A helical protein surface on which greasy side chains lie among charges of both signs poses an awkward problem, because a binder has to cover the nonpolar patches while accommodating the charged groups beside them. The site examined here, on the 50S ribosomal protein L17 from Holosporaceae, was of this kind, and the binder was a 64-residue helical minibinder. All structures and binding outcomes below came from computation, and none was measured.

Target sequence: MRHKQNKSKLNMKGGHRKSLFMNLSKSLIKTISDDKKIKTTLAKAKAFKPKVERMITTMKGFDSDEKIASVRRAVSFFGDKEFVMKHISLVSDKYKDRNGGYTRIIKLPRRKSDGSKMCFVELV

Starting binder sequence: MRKERKEELIRLAKEVARELYYGNKFHLHLETFEKMGLTKEEREFFLDKMLYALFEIDEEEKNQ

This is the structural model for those sequences.
Amino acid sequence: MRHKQNKSKLNMKGGHRKSLFMNLSKSLIKTISDDKKIKTTLAKAKAFKPKVERMITTMKGFDSDEKIASVRRAVSFFGDKEFVMKHISLVSDKYKDRNGGYTRIIKLPRRKSDGSKMCFVELV
Amino acid sequence: MRKERKEELIRLAKEVARELYYGNKFHLHLETFEKMGLTKEEREFFLDKMLYALFEIDEEEKNQ
């Protein structure tokens, strides 16, 4: 009998990629208080942007009748209860009047060491 | 962590969960709690118990 799907639904193989995007998302959301930006490759930014924007939309549910469900989903995604409890209200307050488009990618010159296309990512 | 300390943190966690669910000072209370100087272990224990209590209240309210 095979136990497919419940264990291998990218949890094992996507763990490194999920951790990377989760860590980038946490880093970006932490800038909500200080208007800084994160620096990364353009390839990583393009891959991570839709994921973090989806999570911002989820966190906005904090100002709705889905308040507790929004907390539950965010905690599940980030795996970091303290991070979520610290930021979910800040995110929902900032974007309550905006639907999508929460991030901006600003292209930079290629990195000299390996020629990678670089960028900043910031919260709008 | 000592039993008396655990019981104290559980009591506080339940109190905060009720305030978060029924009140409207969620953000202010949580930030204040982060500055209380709890050890990392105590903070993790408190947050686990607080979220458990919060989700339990939510389930009870939905089943009523």

In the starting model, the binder's third helix lay along target I68, V71, R72, K81, E82 and M85. The end of its first helix met target K67 and I68, while the following loop and second helix reached target F62, M85, K86, S89 and L90. Each round introduced mutations into the working design, the best binder up to that point, and was judged against it. Mutations always refer to the binder.

Round 1 combined K35R+F55K. Binder K35, in the second helix, had no persistent contact with the target, whereas F55, in the third, rested on target I68, V71 and R72. The variant was expected to bind about as tightly as the working design and was not kept. R35 remained out of contact, and K55 gave up the ring's packing and placed a positive charge near target R72. Contacts also shifted elsewhere, with binder L20 reaching target F62 and binder L54 reaching target M85 while binder F26 left both, and this may have offset the cost.

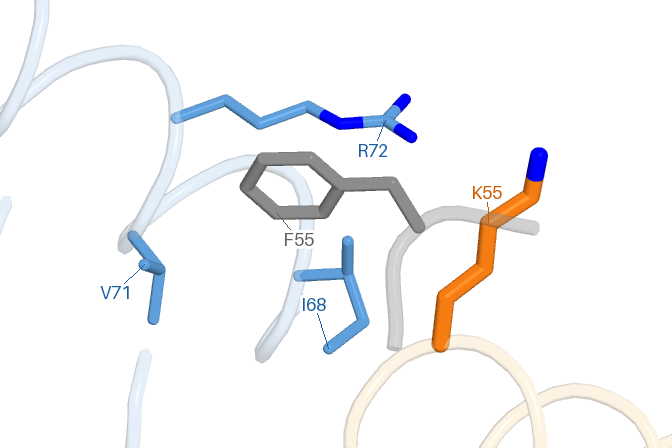
F55K beside target I68, V71 and R72, with the old side chain in gray, the new one in orange and target residues in blue, as in all close-ups. Throughout, dashed lines are the polar contacts of just the one model drawn; only those that persist from model to model count as bonds in the text.

Round 2 tested L12I+F55Y, changing a first-helix leucine that lay away from the target along with the same phenylalanine on target I68, V71 and R72. In the model, the pair seemed not to matter for binding, and it was set aside. I12 made no contact, and Y55 still lay against target I68 and R72, though no longer V71. The added hydroxyl was apparently tolerated at this partly polar spot.

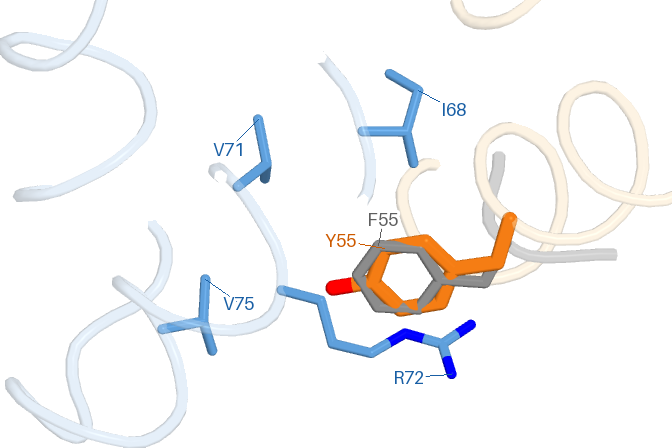
F55Y with target I68, V71, R72 and V75.

Round 3 introduced F26I+L51P. Binder F26, in the loop, had leaned on target F62 and M85, and L51, in the third helix, on target K81 and M85. The calculation gave much weaker binding, and no reliable pose emerged. Proline lacks the amide hydrogen needed within a helix and could have distorted this one, but the loss of the loop's aromatic ring may also have contributed.

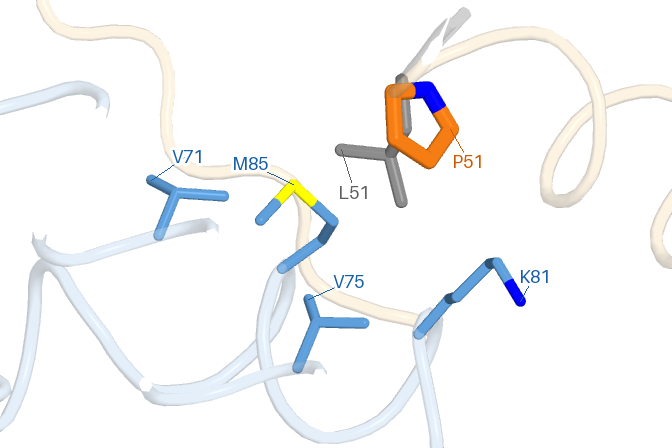
L51P, laid onto the earlier design's pose, with target V71, V75, K81 and M85.

Round 4 made the single mutation F33Y, at a second-helix position with no lasting target contact. Edited in this way, the binder was predicted to bind about as strongly as before, so the starting sequence remained the working design. Y33 also stayed clear of the target, which presumably left its hydroxyl nothing to act on.

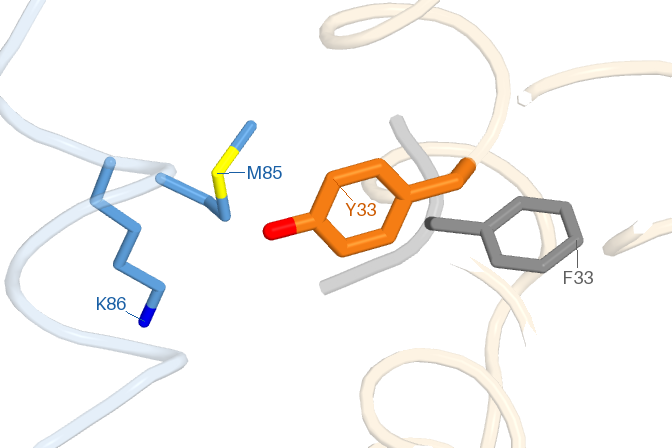
F33Y near target M85 and K86.

Round 5 examined L51M, replacing the leucine that sat against target K81 and M85. The prediction was that this mutation weakened binding. The variant could not be placed with confidence, so its contacts were unknown. Methionine is hydrophobic too, but longer, unbranched and more flexible, suggesting that this position was sensitive to shape.

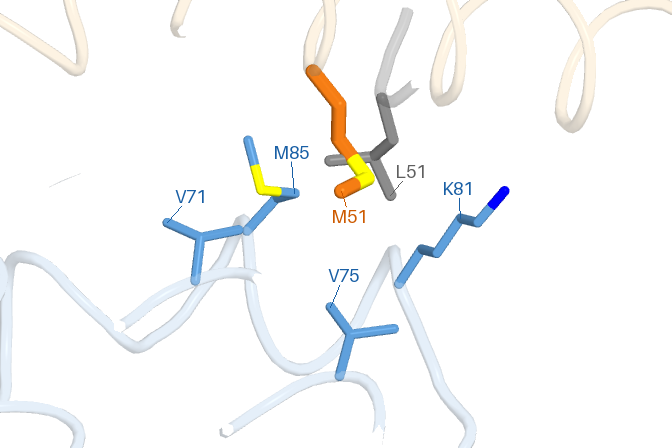
L51M with target V71, V75, K81 and M85.

Round 6 tried D58L in the third helix, where the aspartate had lain against target I68. The model classed this variant as strongly affinity-lowering and gave it no dependable pose. Although leucine might seem the natural partner for an isoleucine, target R72 was also nearby, and the aspartate's negative charge may have been worth more than extra nonpolar surface.

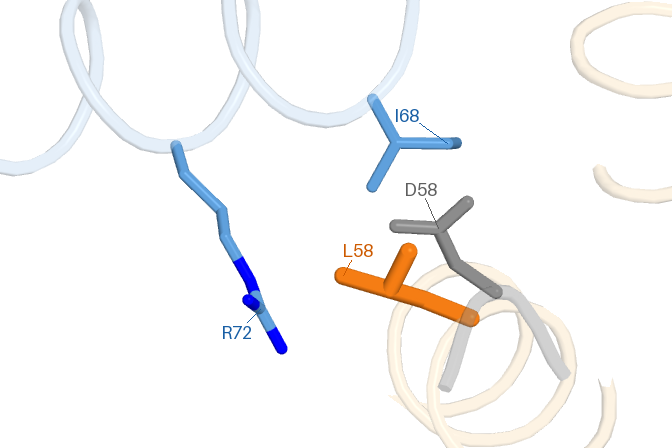
D58L beside target I68 and R72.

Round 7 paired E34Q+L51I. Binder E34, in the second helix, had touched target K86, and L51 had touched target K81 and M85. This variant was expected to bind more weakly than the working design, and its placement was uncertain. Glutamine removed a negative charge near a lysine, while isoleucine moved the side-chain branch next to the backbone, where helices accommodate it less well. Either could have been responsible.

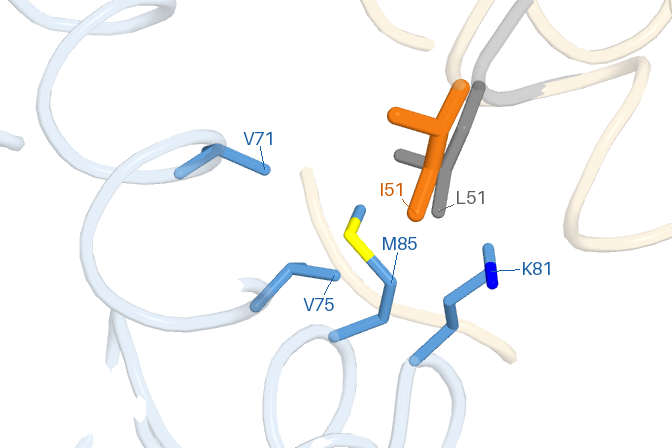
L51I with target V71, V75, K81 and M85.

Round 8 applied Y21N+D58H to two residues that both met target I68, one from the first helix and one from the third. The combination seemed to hurt binding in the model, which found no convincing pose. Asparagine offered far less surface than tyrosine, and histidine, like leucine earlier, removed the acid near target R72. The two effects could not be separated.

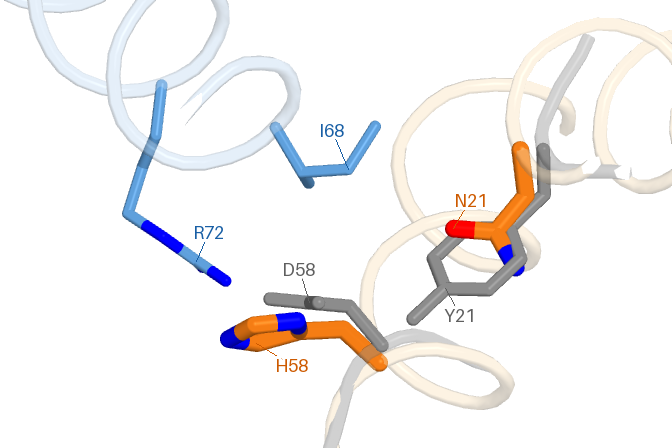
D58H and Y21N, laid onto the earlier design's pose, with target I68 and R72.

Round 9 combined L30E+F33Y in the second helix. Binder L30 had been in contact with target M85, while F33 had no regular partner. Tighter binding was computed, and this variant became the working design. Y33 now grazed target E82 and M85, E30 lay near the like charge of target E82, and binder L51 lost its contact with target M85. These contacts did not explain the gain. Because F33Y alone had been neutral, L30E was probably needed, either by itself or together with the tyrosine.

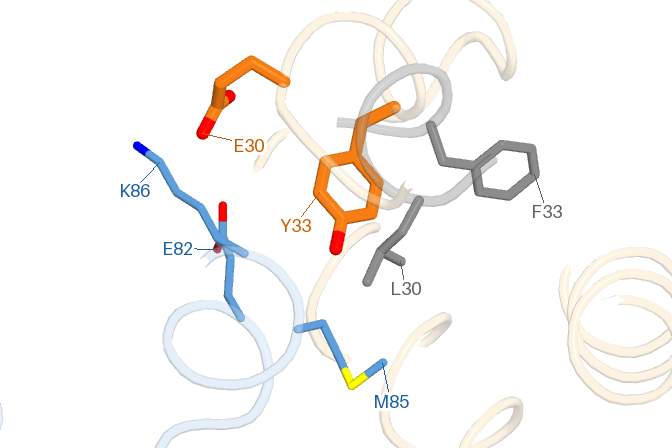
L30E and F33Y with target E82, M85 and K86, the old binder laid onto the new pose.

Round 10 tested Y21L+Y33R. Binder Y21 had rested on target I68, and the recently introduced Y33 only brushed target E82 and M85. With these mutations, the binder was predicted to bind far less strongly, and no trustworthy pose was obtained. Leucine may have covered target I68 less well than the ring did, or arginine may have disturbed the second helix's fit. Both replacements of Y21 had accompanied predicted losses, but neither was made alone.

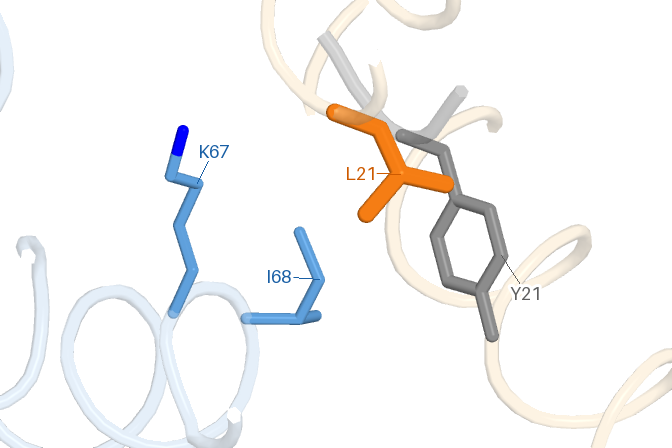
Y21L beside target K67 and I68.

Round 11 made the charge reversal R43E in the third helix, where the arginine had formed a salt bridge with target E82. The model indicated that this greatly weakened binding, and it left the pose unresolved. The likely reason was that an attraction had become a repulsion, close to a target glutamate that already had binder E30 as a neighbor.

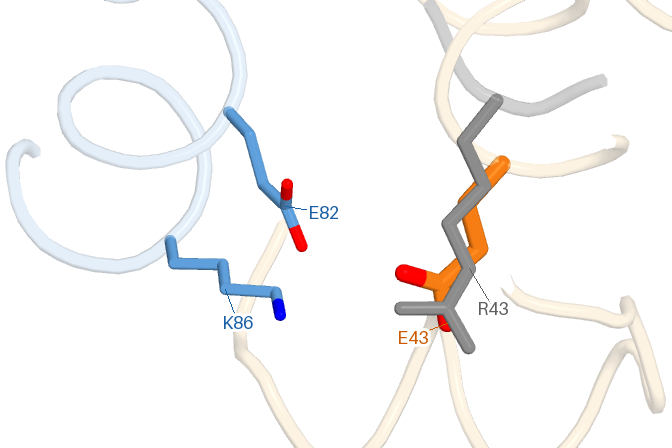
R43E with target E82 and K86.

Round 12 introduced F26N+L51V. By this stage binder F26 only skimmed target F62, and L51 lay against target K81. The variant was classed as strongly affinity-lowering in the prediction. N26 had no stable contact, while V51 touched target K81 and M85 and binder D48 ceased to pack against that lysine. Binder K25 gained packing on target F62 and D63 and a salt bridge to the latter, evidently without compensating. The shorter valine may have fitted poorly, although the loop mutation could have shared the blame.

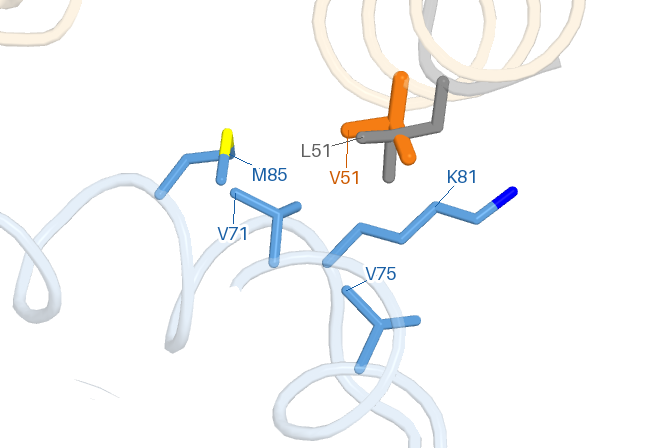
L51V with target V71, V75, K81 and M85.

Round 13 examined F55E, placing an acid where the ring had covered target I68, V71 and R72. Much weaker binding was expected for this variant than for the working design. E55 kept contact with target I68 and formed a salt bridge to target R72, but binder D58 lost its own bridge to that arginine, and binder D48 lost its packing on target K81. Since lysine had been tolerated here in an earlier background, loss of the ring was an incomplete explanation. More plausibly, the glutamate competed with D58 while bringing a carboxylate against a nonpolar patch.

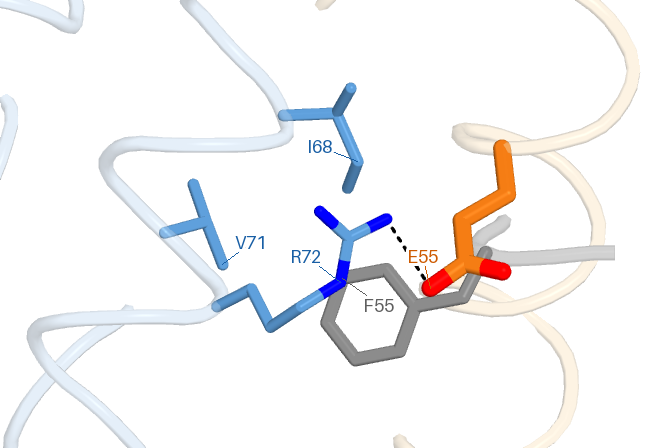
F55E beside target I68, V71 and R72.

Round 14 tried L54F, enlarging a third-helix residue that sat on target I68. According to the model, the mutation hurt binding badly, and the complex could no longer be positioned reliably. A rigid aromatic ring was probably too bulky for the space that leucine had filled.

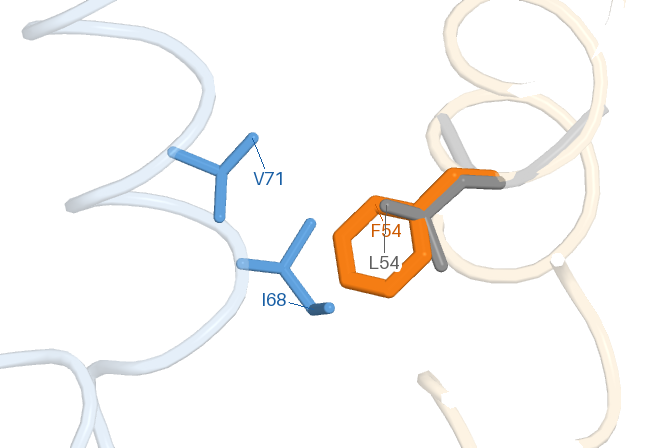
L54F, laid onto the earlier design's pose, with target I68 and V71.

Round 15 neutralized two third-helix acids with D48Q+E59Q. Binder D48 had lain against target K81 and formed a salt bridge with it, whereas E59 had no consistent partner. Far weaker binding was computed, with no well-defined pose. Loss of the bridge was the more obvious suspect, but D48Q was not tested alone, and reduced negative charge facing a largely basic surface could also have mattered.

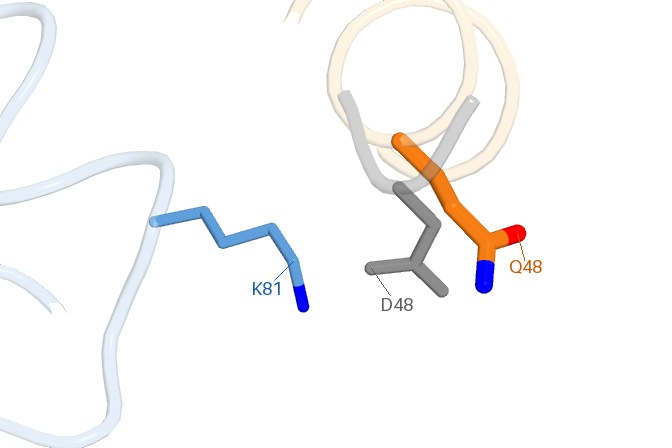
D48Q beside target K81.

Round 16 made H27G in the loop. This histidine had hydrogen-bonded to target S89 in the starting model but held no steady contact in the working design. With glycine in its place, the binder was predicted to bind more strongly, and the mutation was carried forward. G27 itself only lightly touched target M85 and S89. However, binder K25 gained packing on target F62 and D63, and binder Y21 gained a backbone hydrogen bond to target K67. Glycine's small size and conformational freedom may have let the loop settle closer to the target.

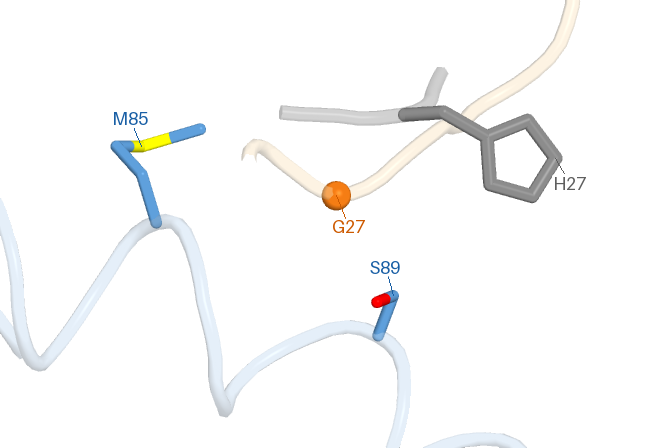
H27G near target M85 and S89.

Round 17 tested K25G in the same loop. The lysine had lain along target F62 and D63 and formed salt bridges with target D63 and D93. The prediction was that its removal sharply weakened binding. G25 made no lasting contact and the pose shifted: binder L20 and Y21 lost their backbone hydrogen bonds to target K67, while binder F26 and H29 moved onto target M85. The lysine had apparently anchored the loop, with its hydrocarbon stem on the phenylalanine and its charged tip reaching the aspartates.

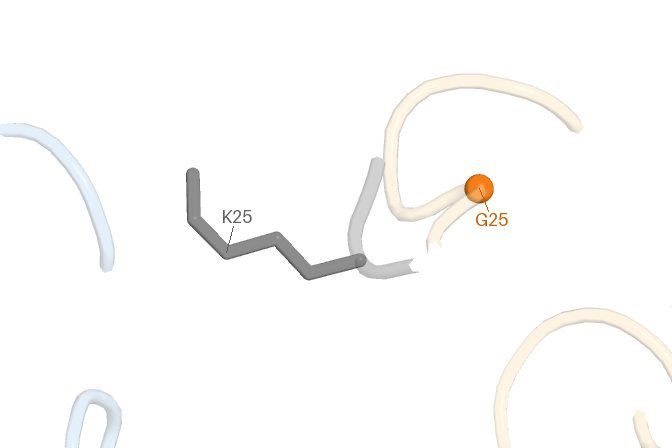
K25G, with the old binder laid onto the new pose and no target residue close enough to be drawn.

Round 18 applied L51V alone, to the leucine resting on target K81. The model marked this variant as strongly affinity-lowering. V51 touched target K81 and M85, and new salt bridges joined binder E30 to target K86 and binder E59 to target R72. Meanwhile, binder K25 lost its hold on target F62 and D93, and Y21 its hydrogen bond to target K67. The valine thus sufficed for a large predicted loss, perhaps because a shorter, β-branched side chain altered how the helix sat and loosened the loop indirectly.

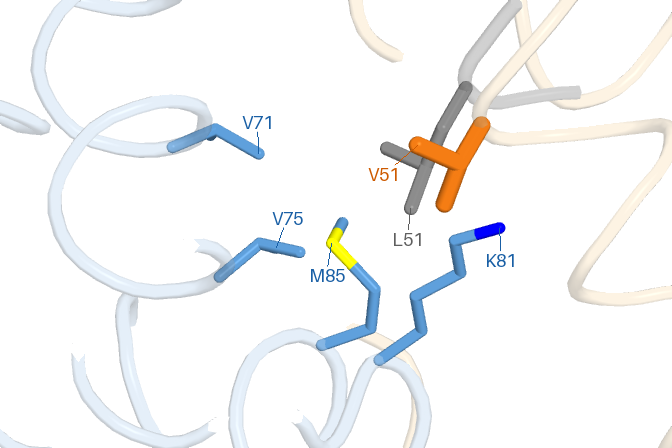
L51V with target V71, V75, K81 and M85.

Round 19 combined N24P+L47V. Binder N24, in the loop, had no persistent target contact, and L47, in the third helix, lay on target K81 and E82. This variant was expected to bind more tightly and became the working design. P24 just reached target K67, V47 retained the leucine's partners, and binder L51 regained target M85. Binder E30 no longer lay close to target E82, although the salt bridge from binder R43 to that glutamate and the hydrogen bond from Y21 to target K67 were lost. Proline may have stiffened the loop, or valine may have allowed a closer approach, but neither mutation was isolated.

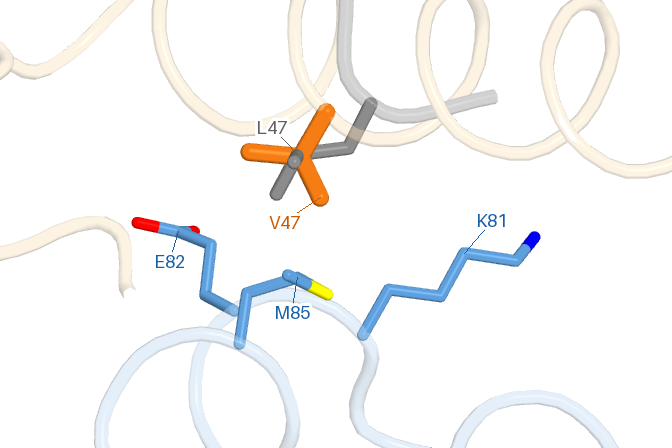
L47V with target K81, E82 and M85.

The best design overall was that of round 19, carrying N24P+H27G+L30E+F33Y+L47V. Its interface was modelled with confidence, and it was predicted to bind far better than the starting binder.

Final binder sequence: MRKERKEELIRLAKEVARELYYGPKFGLHEETYEKMGLTKEEREFFVDKMLYALFEIDEEEKNQ

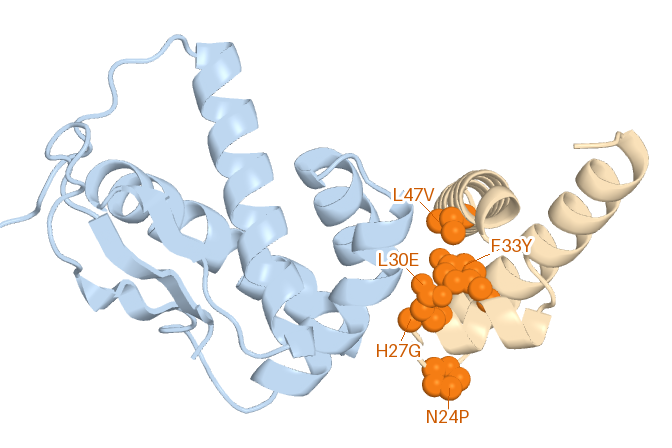
The whole final complex, with the target in pale blue, the binder in pale orange and the side chains that differ from the start as orange spheres.

Taken together, the predictions favored a closely fitted nonpolar face on the binder's third helix. Leucine was preferred at position 51, against target K81 and M85, where every replacement tried accompanied a predicted loss, and at position 54, where phenylalanine fared poorly against target I68. Binder V47 and M50 extended this face over target K81, E82 and M85, and Y21 helped cover target I68. Position 55 was more permissive, accepting tyrosine or lysine in place of phenylalanine, but not glutamate.

Around that face, the predictions favored complementary charges: binder K25 toward target D63 and D93, D58 toward target R72 and, less certainly, D48 toward target K81. An acid at position 43, facing target E82, was best avoided, even though the arginine's bridge there proved dispensable. In the loop, the models favored glycine at position 27 and accommodated proline at 24, with binder L20 and G23 making backbone hydrogen bonds to target K67 and binder L28 and H29 engaging target M85, K86, S89 and L90. They disfavored stripping away the anchoring lysine, reshaping the central leucines, or adding a salt bridge at the expense of an existing one.